The target was the immunity protein Imm1, from Streptomycetaceae.

Target sequence: MGYWGYFAVAESASPLGGLACTRAIPGLTLNRRLSGDWQVWEHPAEPDIEADDLALALAEETGKPALVGFVMDSDCVVIEAADSTNGAWTACLSPKAMAGYLAEDGQQLEDWMLAPEQAAEHAVNWARLTGRQVAMAPLVEVFQKEADPFAEDLFFTLLGSLSLV

Starting nanobody, numbered sequentially along the chain: EVQLVESGGGVVQPGGSLRLSCAASGFSVRDAILYWYRQAAGIERELIASINAFGVTYYVDSVKGRFTISRDNSENTMYLQMNSLRAEDTGLYYCTALRLDLFNREDLVGAYWGQGTLVTVSS

A model of the two together, with the target as the first chain:
């Protein structure tokens, strides 16, 4: 059985778990601190936990870009990213695996997620708003790649390509 | 709690216009796929329009060019602008939303229905 959970990534001088938008989320814990005030917090969720619009809420509360990765059975990740100026966008990691999940419900990936090239364009702009200049090609590759073996590792590869790790 | 509430139905003459609203609560319309269905007396409910999260729209031929679906993320509301109304447009209009239930292992995509708003086109 693979990992089900999410990672919330944002910049704040305060612990992310103590913000107004997160304070009521039981089980949200610090995973790691990154450079500056960037933090990764984790919720190893069971199926009934949901964090709708958390990236947007984090971005609105902190005034800085935020990103949330929702890991499904270590197979794929739903990426929700936001900033207070441009709003939110949705993409995924392991798009073939994600398409498999959606197909079981009669749904198509392109109706729910940005294509890898579009996601990479949004990610470059997202990184720029954090003060980081990042390359387009590695981001396209990360959004196209299938997890081997774990999608949570691919999520942290994405954070590396965003120059957060 | 997820709710969809339709409004804006009423009685209108042929050739007239109405705007239906579908207000959502308990989830964001920003990431949903949204639909309008209608049901005339004695007929099964039919899809008439849809809009996905990226703004891509679909219309059945019978309403194409006359109806416009749209979404307002700031109001958490979907609309159906109905122009050049005809008698055959009479019916009960329902909105529907599909959203991702990210940790629901049985049904990744949840479906939610409103209660309907009545449109009557009569002379």

All structures and binding effects described here were computed rather than measured.

Round 1 tested R30M in CDR1, where the binder's Arg30 formed a salt bridge with the target's Asp53 and lay against its Ala88. Carrying R30M, the modelled complex appeared far less stable than the starting design, which remained the reference, meaning the best design so far. The variant could not be placed reliably on the target. Methionine is uncharged, so loss of the salt bridge was a plausible cause.

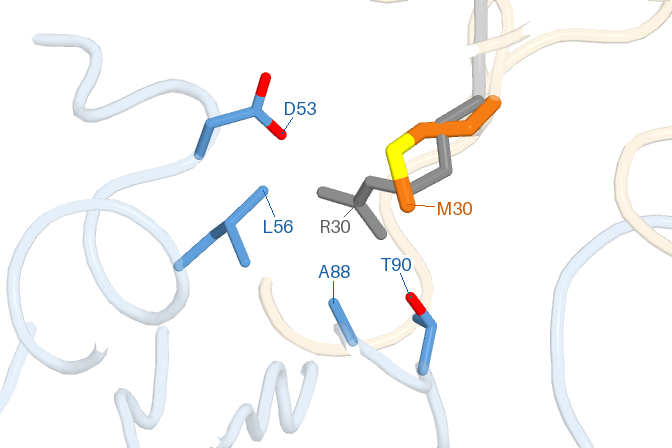
R30M overlaid on the reference pose, with the old side chain gray, the new one orange, and target residues Asp53, Leu56, Ala88 and Thr90 blue. In every panel, a dashed line is a polar contact in that particular model; a bond that most other predictions lack is treated as absent in the text.

Round 2 made F103L in CDR3, where Phe103 nestled among the target's Trp4, Gly5, Tyr6, Ile49 and Phe70. This binder was predicted to underperform the reference by a wide margin and was dropped. Its binding position was also uncertain, but leucine probably could not cover this aromatic patch as a broad, flat ring did.

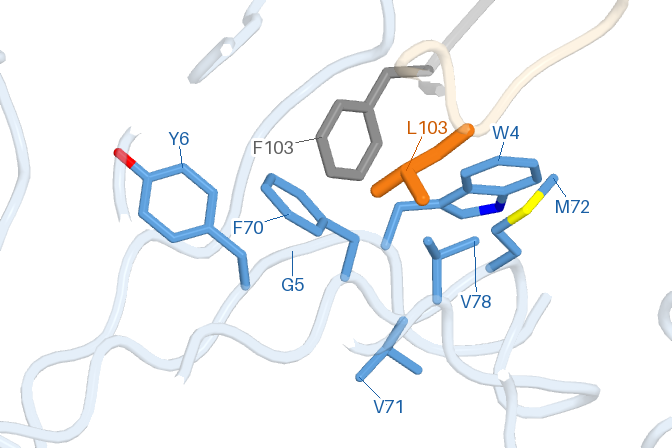
F103L overlaid on the reference pose, with target residues including Trp4, Tyr6 and Phe70.

Round 3 combined D31T+Y58S. Asp31 in CDR1 sat near the like charges of the target's Asp52, Asp53 and Glu80, while Tyr58 in CDR2 made no lasting contact. The pair was predicted to be an improvement and became the reference. Thr31 grazed the target's Asp52, Glu80, Thr90 and Trp112, and Ser58 stayed unengaged. The binder's Arg30 gained a salt bridge to Glu80, while its Leu108 lost a backbone hydrogen bond to the target's Asp105. Relief of charge repulsion was a reasonable explanation, though neither change was tested alone.

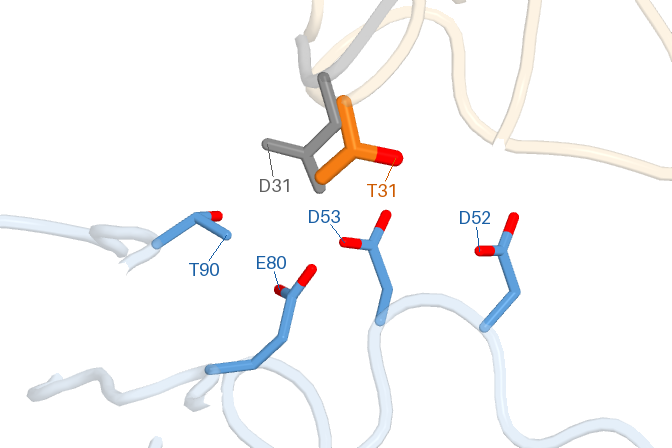
D31T beside the target's Asp52, Asp53, Glu80 and Thr90.

Round 4 tried T31V, replacing the threonine that skimmed this acidic patch. Its computed effect on binding was essentially null, so Thr31 stayed. Valine, similar in shape, brushed the same residues, which suggested that the threonine hydroxyl contributed little.

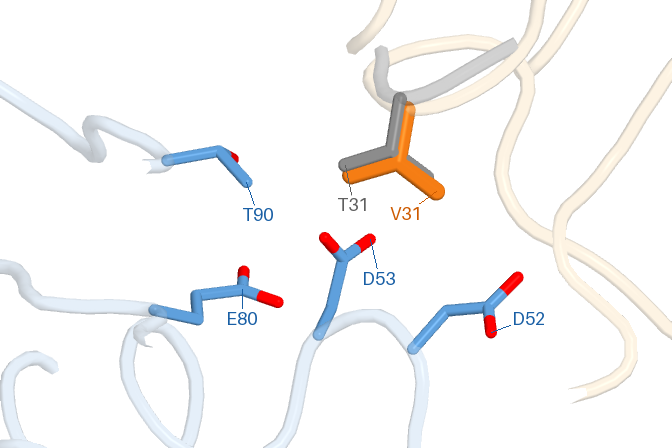
T31V beside the target's Asp52, Asp53, Glu80 and Thr90.

Round 5 introduced L102M+V109Y in CDR3. The binder's Leu102 rested on the target's Phe70 and Val78, and its Val109 lay against Asp105 and Gln107, with a backbone hydrogen bond to Asp105. Binding of this variant was expected to be much weaker than that of the reference, which stood. Met102 kept its neighbors and added the target's Met72, and the binder's Asn52 gained a hydrogen bond to Asp111. Tyr109 kept the packing but lost the backbone bond. Either a flexible methionine or a bulky tyrosine might have unsettled the loop.

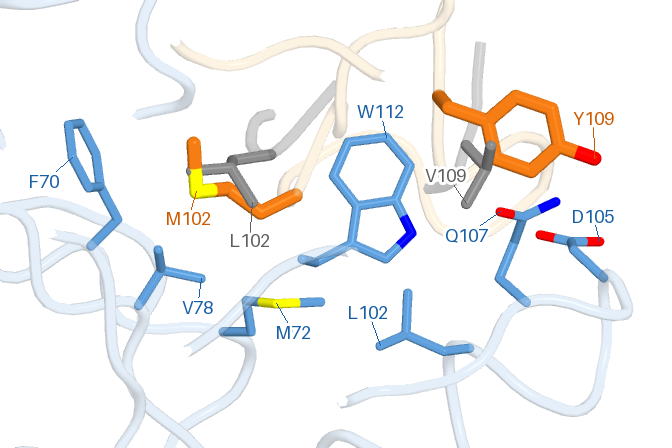
L102M+V109Y with target residues including Phe70, Met72, Val78, Asp105 and Gln107.

Round 6 made G110V at a CDR3 glycine with no persistent target contact. In a word, the prediction was better, and the change joined the reference. Val110 did not engage the target either, so contacts did not explain the gain. Valine restricts the backbone more than glycine and may have steadied the loop.

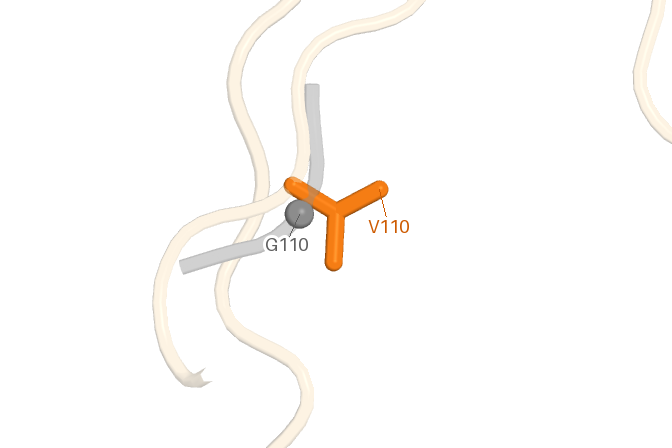
G110V, with no target residue near enough to be drawn.

Round 7 paired R30N+L102M. The binder's Arg30 now bridged to both Asp53 and Glu80 and touched Ala88, while its Leu102 still met Phe70 and Val78. With these changes, the modelled complex appeared much less stable than the reference, and neither was kept. Asn30 only brushed the target's Asp53, Leu56 and Ala88, whereas Met102 preserved the leucine's contacts. Elsewhere, the binder's Val109 reached Trp112 and its Phe54 left Asp111. The lost salt bridges were a likely cost, as in round 1, but a share for methionine could not be excluded.

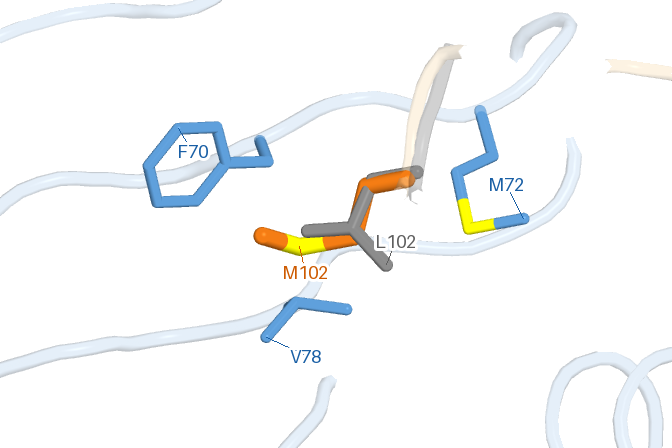
L102M beside the target's Phe70, Met72 and Val78.

Round 8 tested L100P in CDR3, where Leu100 pressed against the target's Leu102 and Trp112. This binder was predicted to fall far short of the reference and was set aside. Pro100 retained only Trp112, which the binder's Val109 now also touched. Proline's shorter reach probably cost hydrophobic packing, and its ring may have strained the backbone.

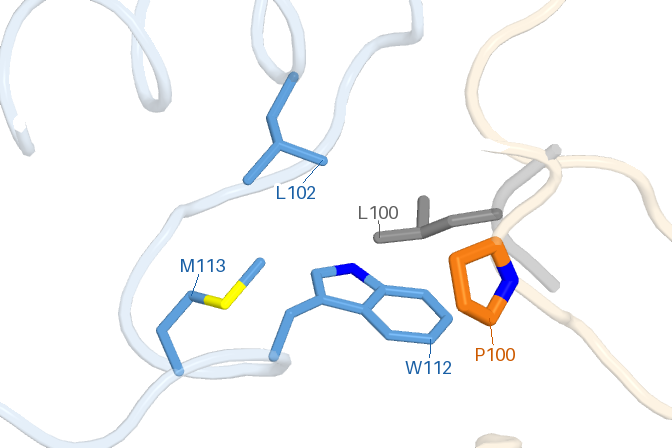
L100P beside the target's Leu102, Trp112 and Met113.

Round 9 tried R99I in CDR3. Arg99 had formed a salt bridge with the target's Asp52 in the starting design, but in the reference it merely grazed Trp112. R99I was predicted to be a wash, and arginine was retained. Isoleucine made the same glancing contact, suggesting that this position no longer relied on charge.

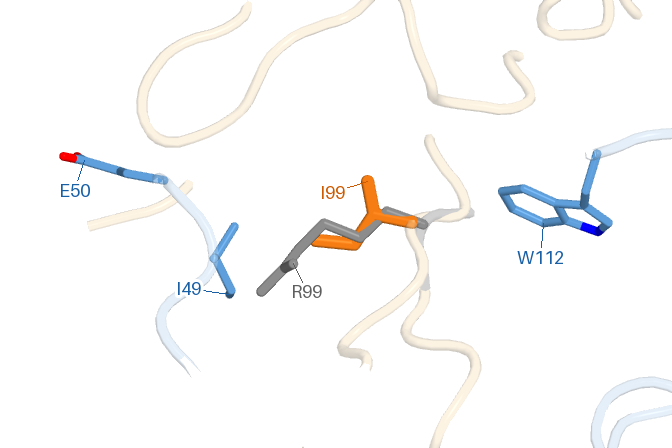
R99I beside the target's Ile49, Glu50 and Trp112.

Round 10 made R30Y, replacing the arginine that paired with the target's Asp53 and Glu80 and leaned on Ala88. The computed effect on binding was unfavorable, and the reference held. Tyr30 lay against the target's Leu56 and Ala88 without either salt bridge. Its ring packing apparently made up for only part of the lost attraction.

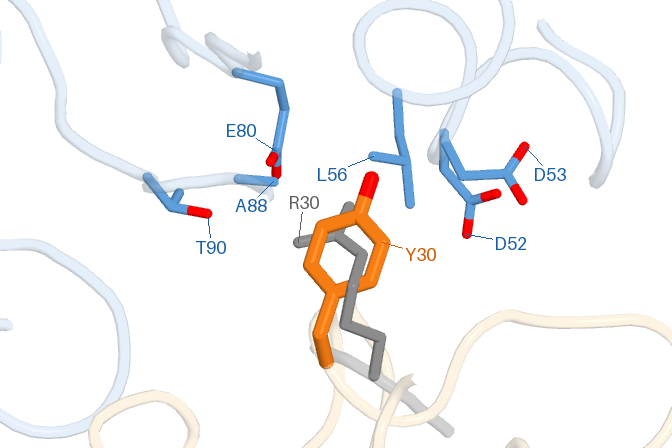
R30Y with target residues including Asp53, Leu56, Glu80 and Ala88.

Round 11 tested F54V in CDR2, where Phe54 lay along the target's Asp111, Trp112, Met113 and Leu114. Binding was expected to be stronger than the reference's, and this variant took its place. Val54 touched only Met113 and Leu114, and the binder's Phe103 lost contact with Tyr6. The smaller side chain may have let CDR2 settle more comfortably, although the lost contacts alone did not account for a gain.

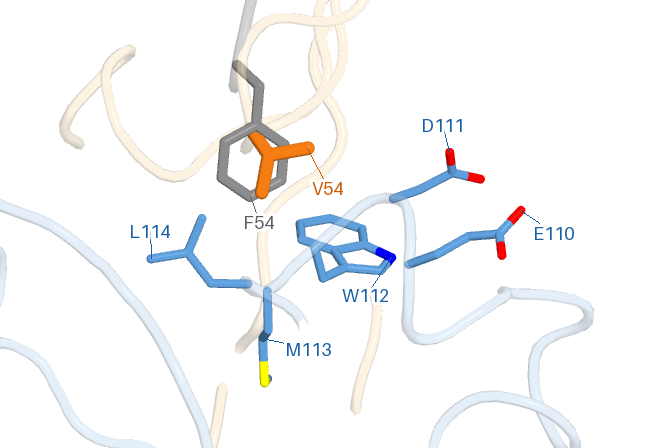
F54V beside the target's Glu110, Asp111, Trp112, Met113 and Leu114.

Round 12 combined R30G+L100T. Arg30 held its salt bridges and Ala88 contact, now with a hydrogen bond to the target's Thr90, and Leu100 spanned the target's Leu102 and Trp112. Summed up briefly, the prediction was far worse, and both changes were discarded. Gly30 made no lasting contact, and Thr100 kept only Trp112. A salt bridge from the binder's Arg99 to Asp52 and packing of its Val109 against Trp112 did not compensate. Losses of both charge pairing and hydrophobic surface could have contributed.

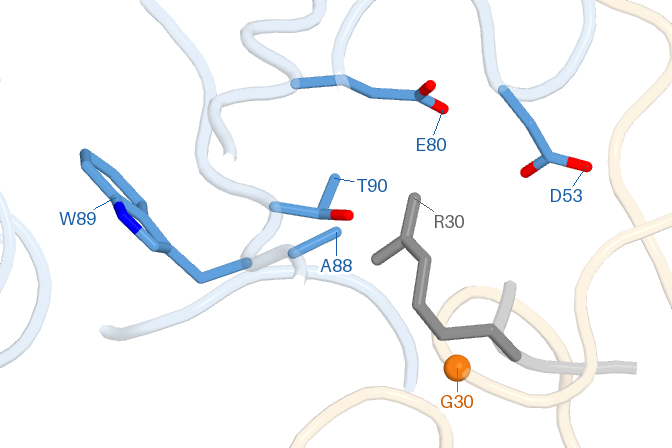
R30G with target residues including Asp53, Glu80, Ala88 and Thr90.

Round 13 made L108N in CDR3. Leu108 sat against the target's Tyr101 and Leu102, its backbone again hydrogen bonded to Asp105. Carrying L108N, the modelled complex appeared less stable than the reference, so leucine stayed. Asn108 kept that bond and added one to the backbone of Tyr101, but gave up the packing. The binder's Leu100 and Phe103 lost the target's Leu102 and Gly5, respectively, and its Val109 traded the backbone bond to Asp105 for contact with Trp112. A polar bond seemed a poor substitute for covering this helix's nonpolar face.

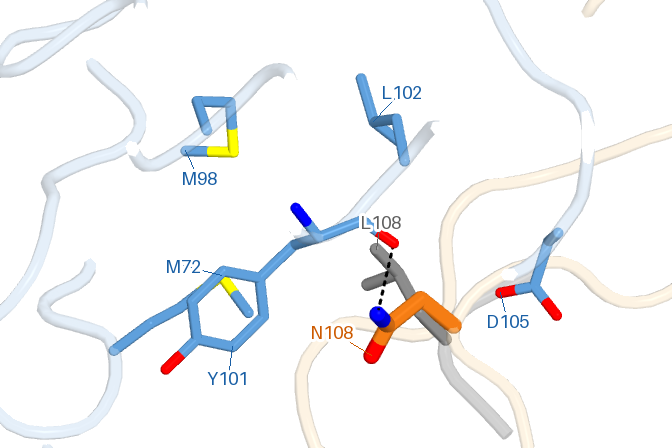
L108N with target residues including Tyr101, Leu102 and Asp105.

Round 14 tried L100Y at the leucine lying on the target's Leu102 and Trp112. This binder was predicted to underperform the reference and was not kept. Tyr100 touched the target's Val78, Trp112 and Met113 and hydrogen bonded to Glu80, while the binder's Val109 again reached Trp112. Like proline and threonine, however, tyrosine lost the target's Leu102, suggesting that leucine's particular fit mattered more than added contacts.

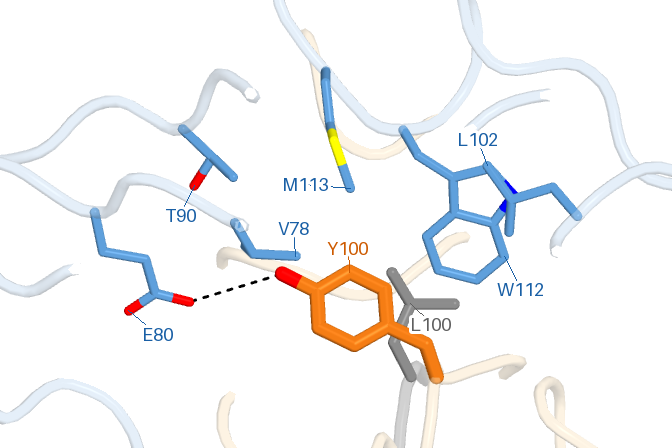
L100Y with target residues including Val78, Glu80, Leu102 and Trp112.

Round 15 tested I33L in CDR1, where Ile33 rested against the target's Asp111 and Trp112. In a word, the prediction was neutral, and isoleucine remained. Leucine kept both contacts, so the site seemed to accept either shape.

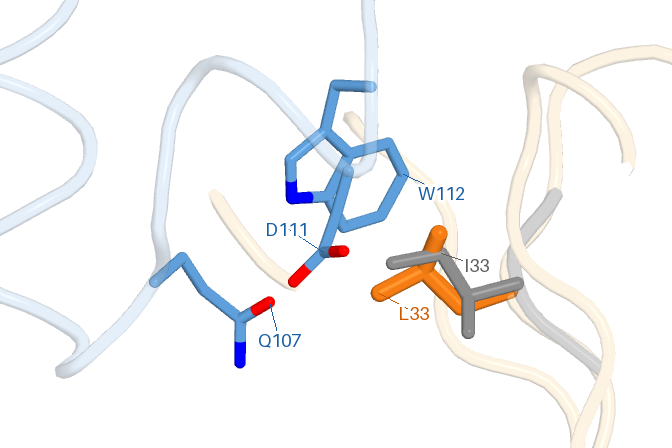
I33L beside the target's Gln107, Asp111 and Trp112.

The best design overall came from round 11, carried D31T+F54V+Y58S+G110V, and was predicted to bind far better than the starting nanobody.

Its sequence: EVQLVESGGGVVQPGGSLRLSCAASGFSVRTAILYWYRQAAGIERELIASINAVGVTSYVDSVKGRFTISRDNSENTMYLQMNSLRAEDTGLYYCTALRLDLFNREDLVVAYWGQGTLVTVSS

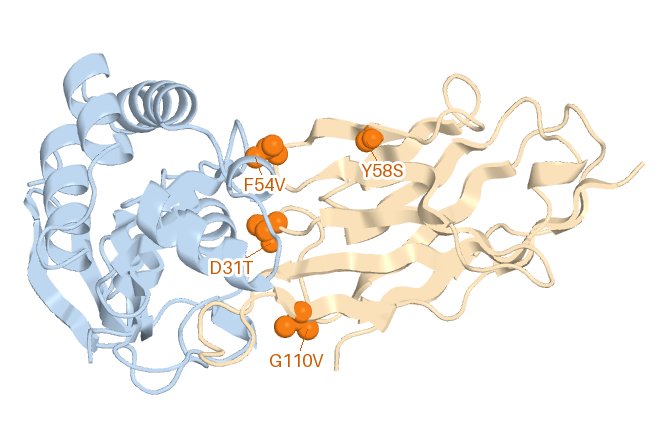
The whole final complex, with the target pale blue, the binder pale orange, and the side chains that differ from the start as orange spheres.

Against Imm1, the predictions favored a binder with arginine at position 30 to pair with the target's Asp53 and Glu80, and a small uncharged neighbor at 31 beside that acidic patch. In CDR3 they favored an aromatic Phe103 against the target's Trp4 and Phe70, Leu100 against its Leu102 and Trp112, and Leu108 against its Tyr101 and Leu102. The binder's own Leu102 and Val109 also carried interface contacts, though neither was changed alone. Valine was preferred to phenylalanine at binder position 54 and to glycine at 110, while 33 and 99 tolerated the aliphatic replacements tried. The predictions argued against removing the charge at 30, shrinking the ring at 103, making 108 polar, putting proline or tyrosine at 100 and, less certainly, leaving an acid at 31.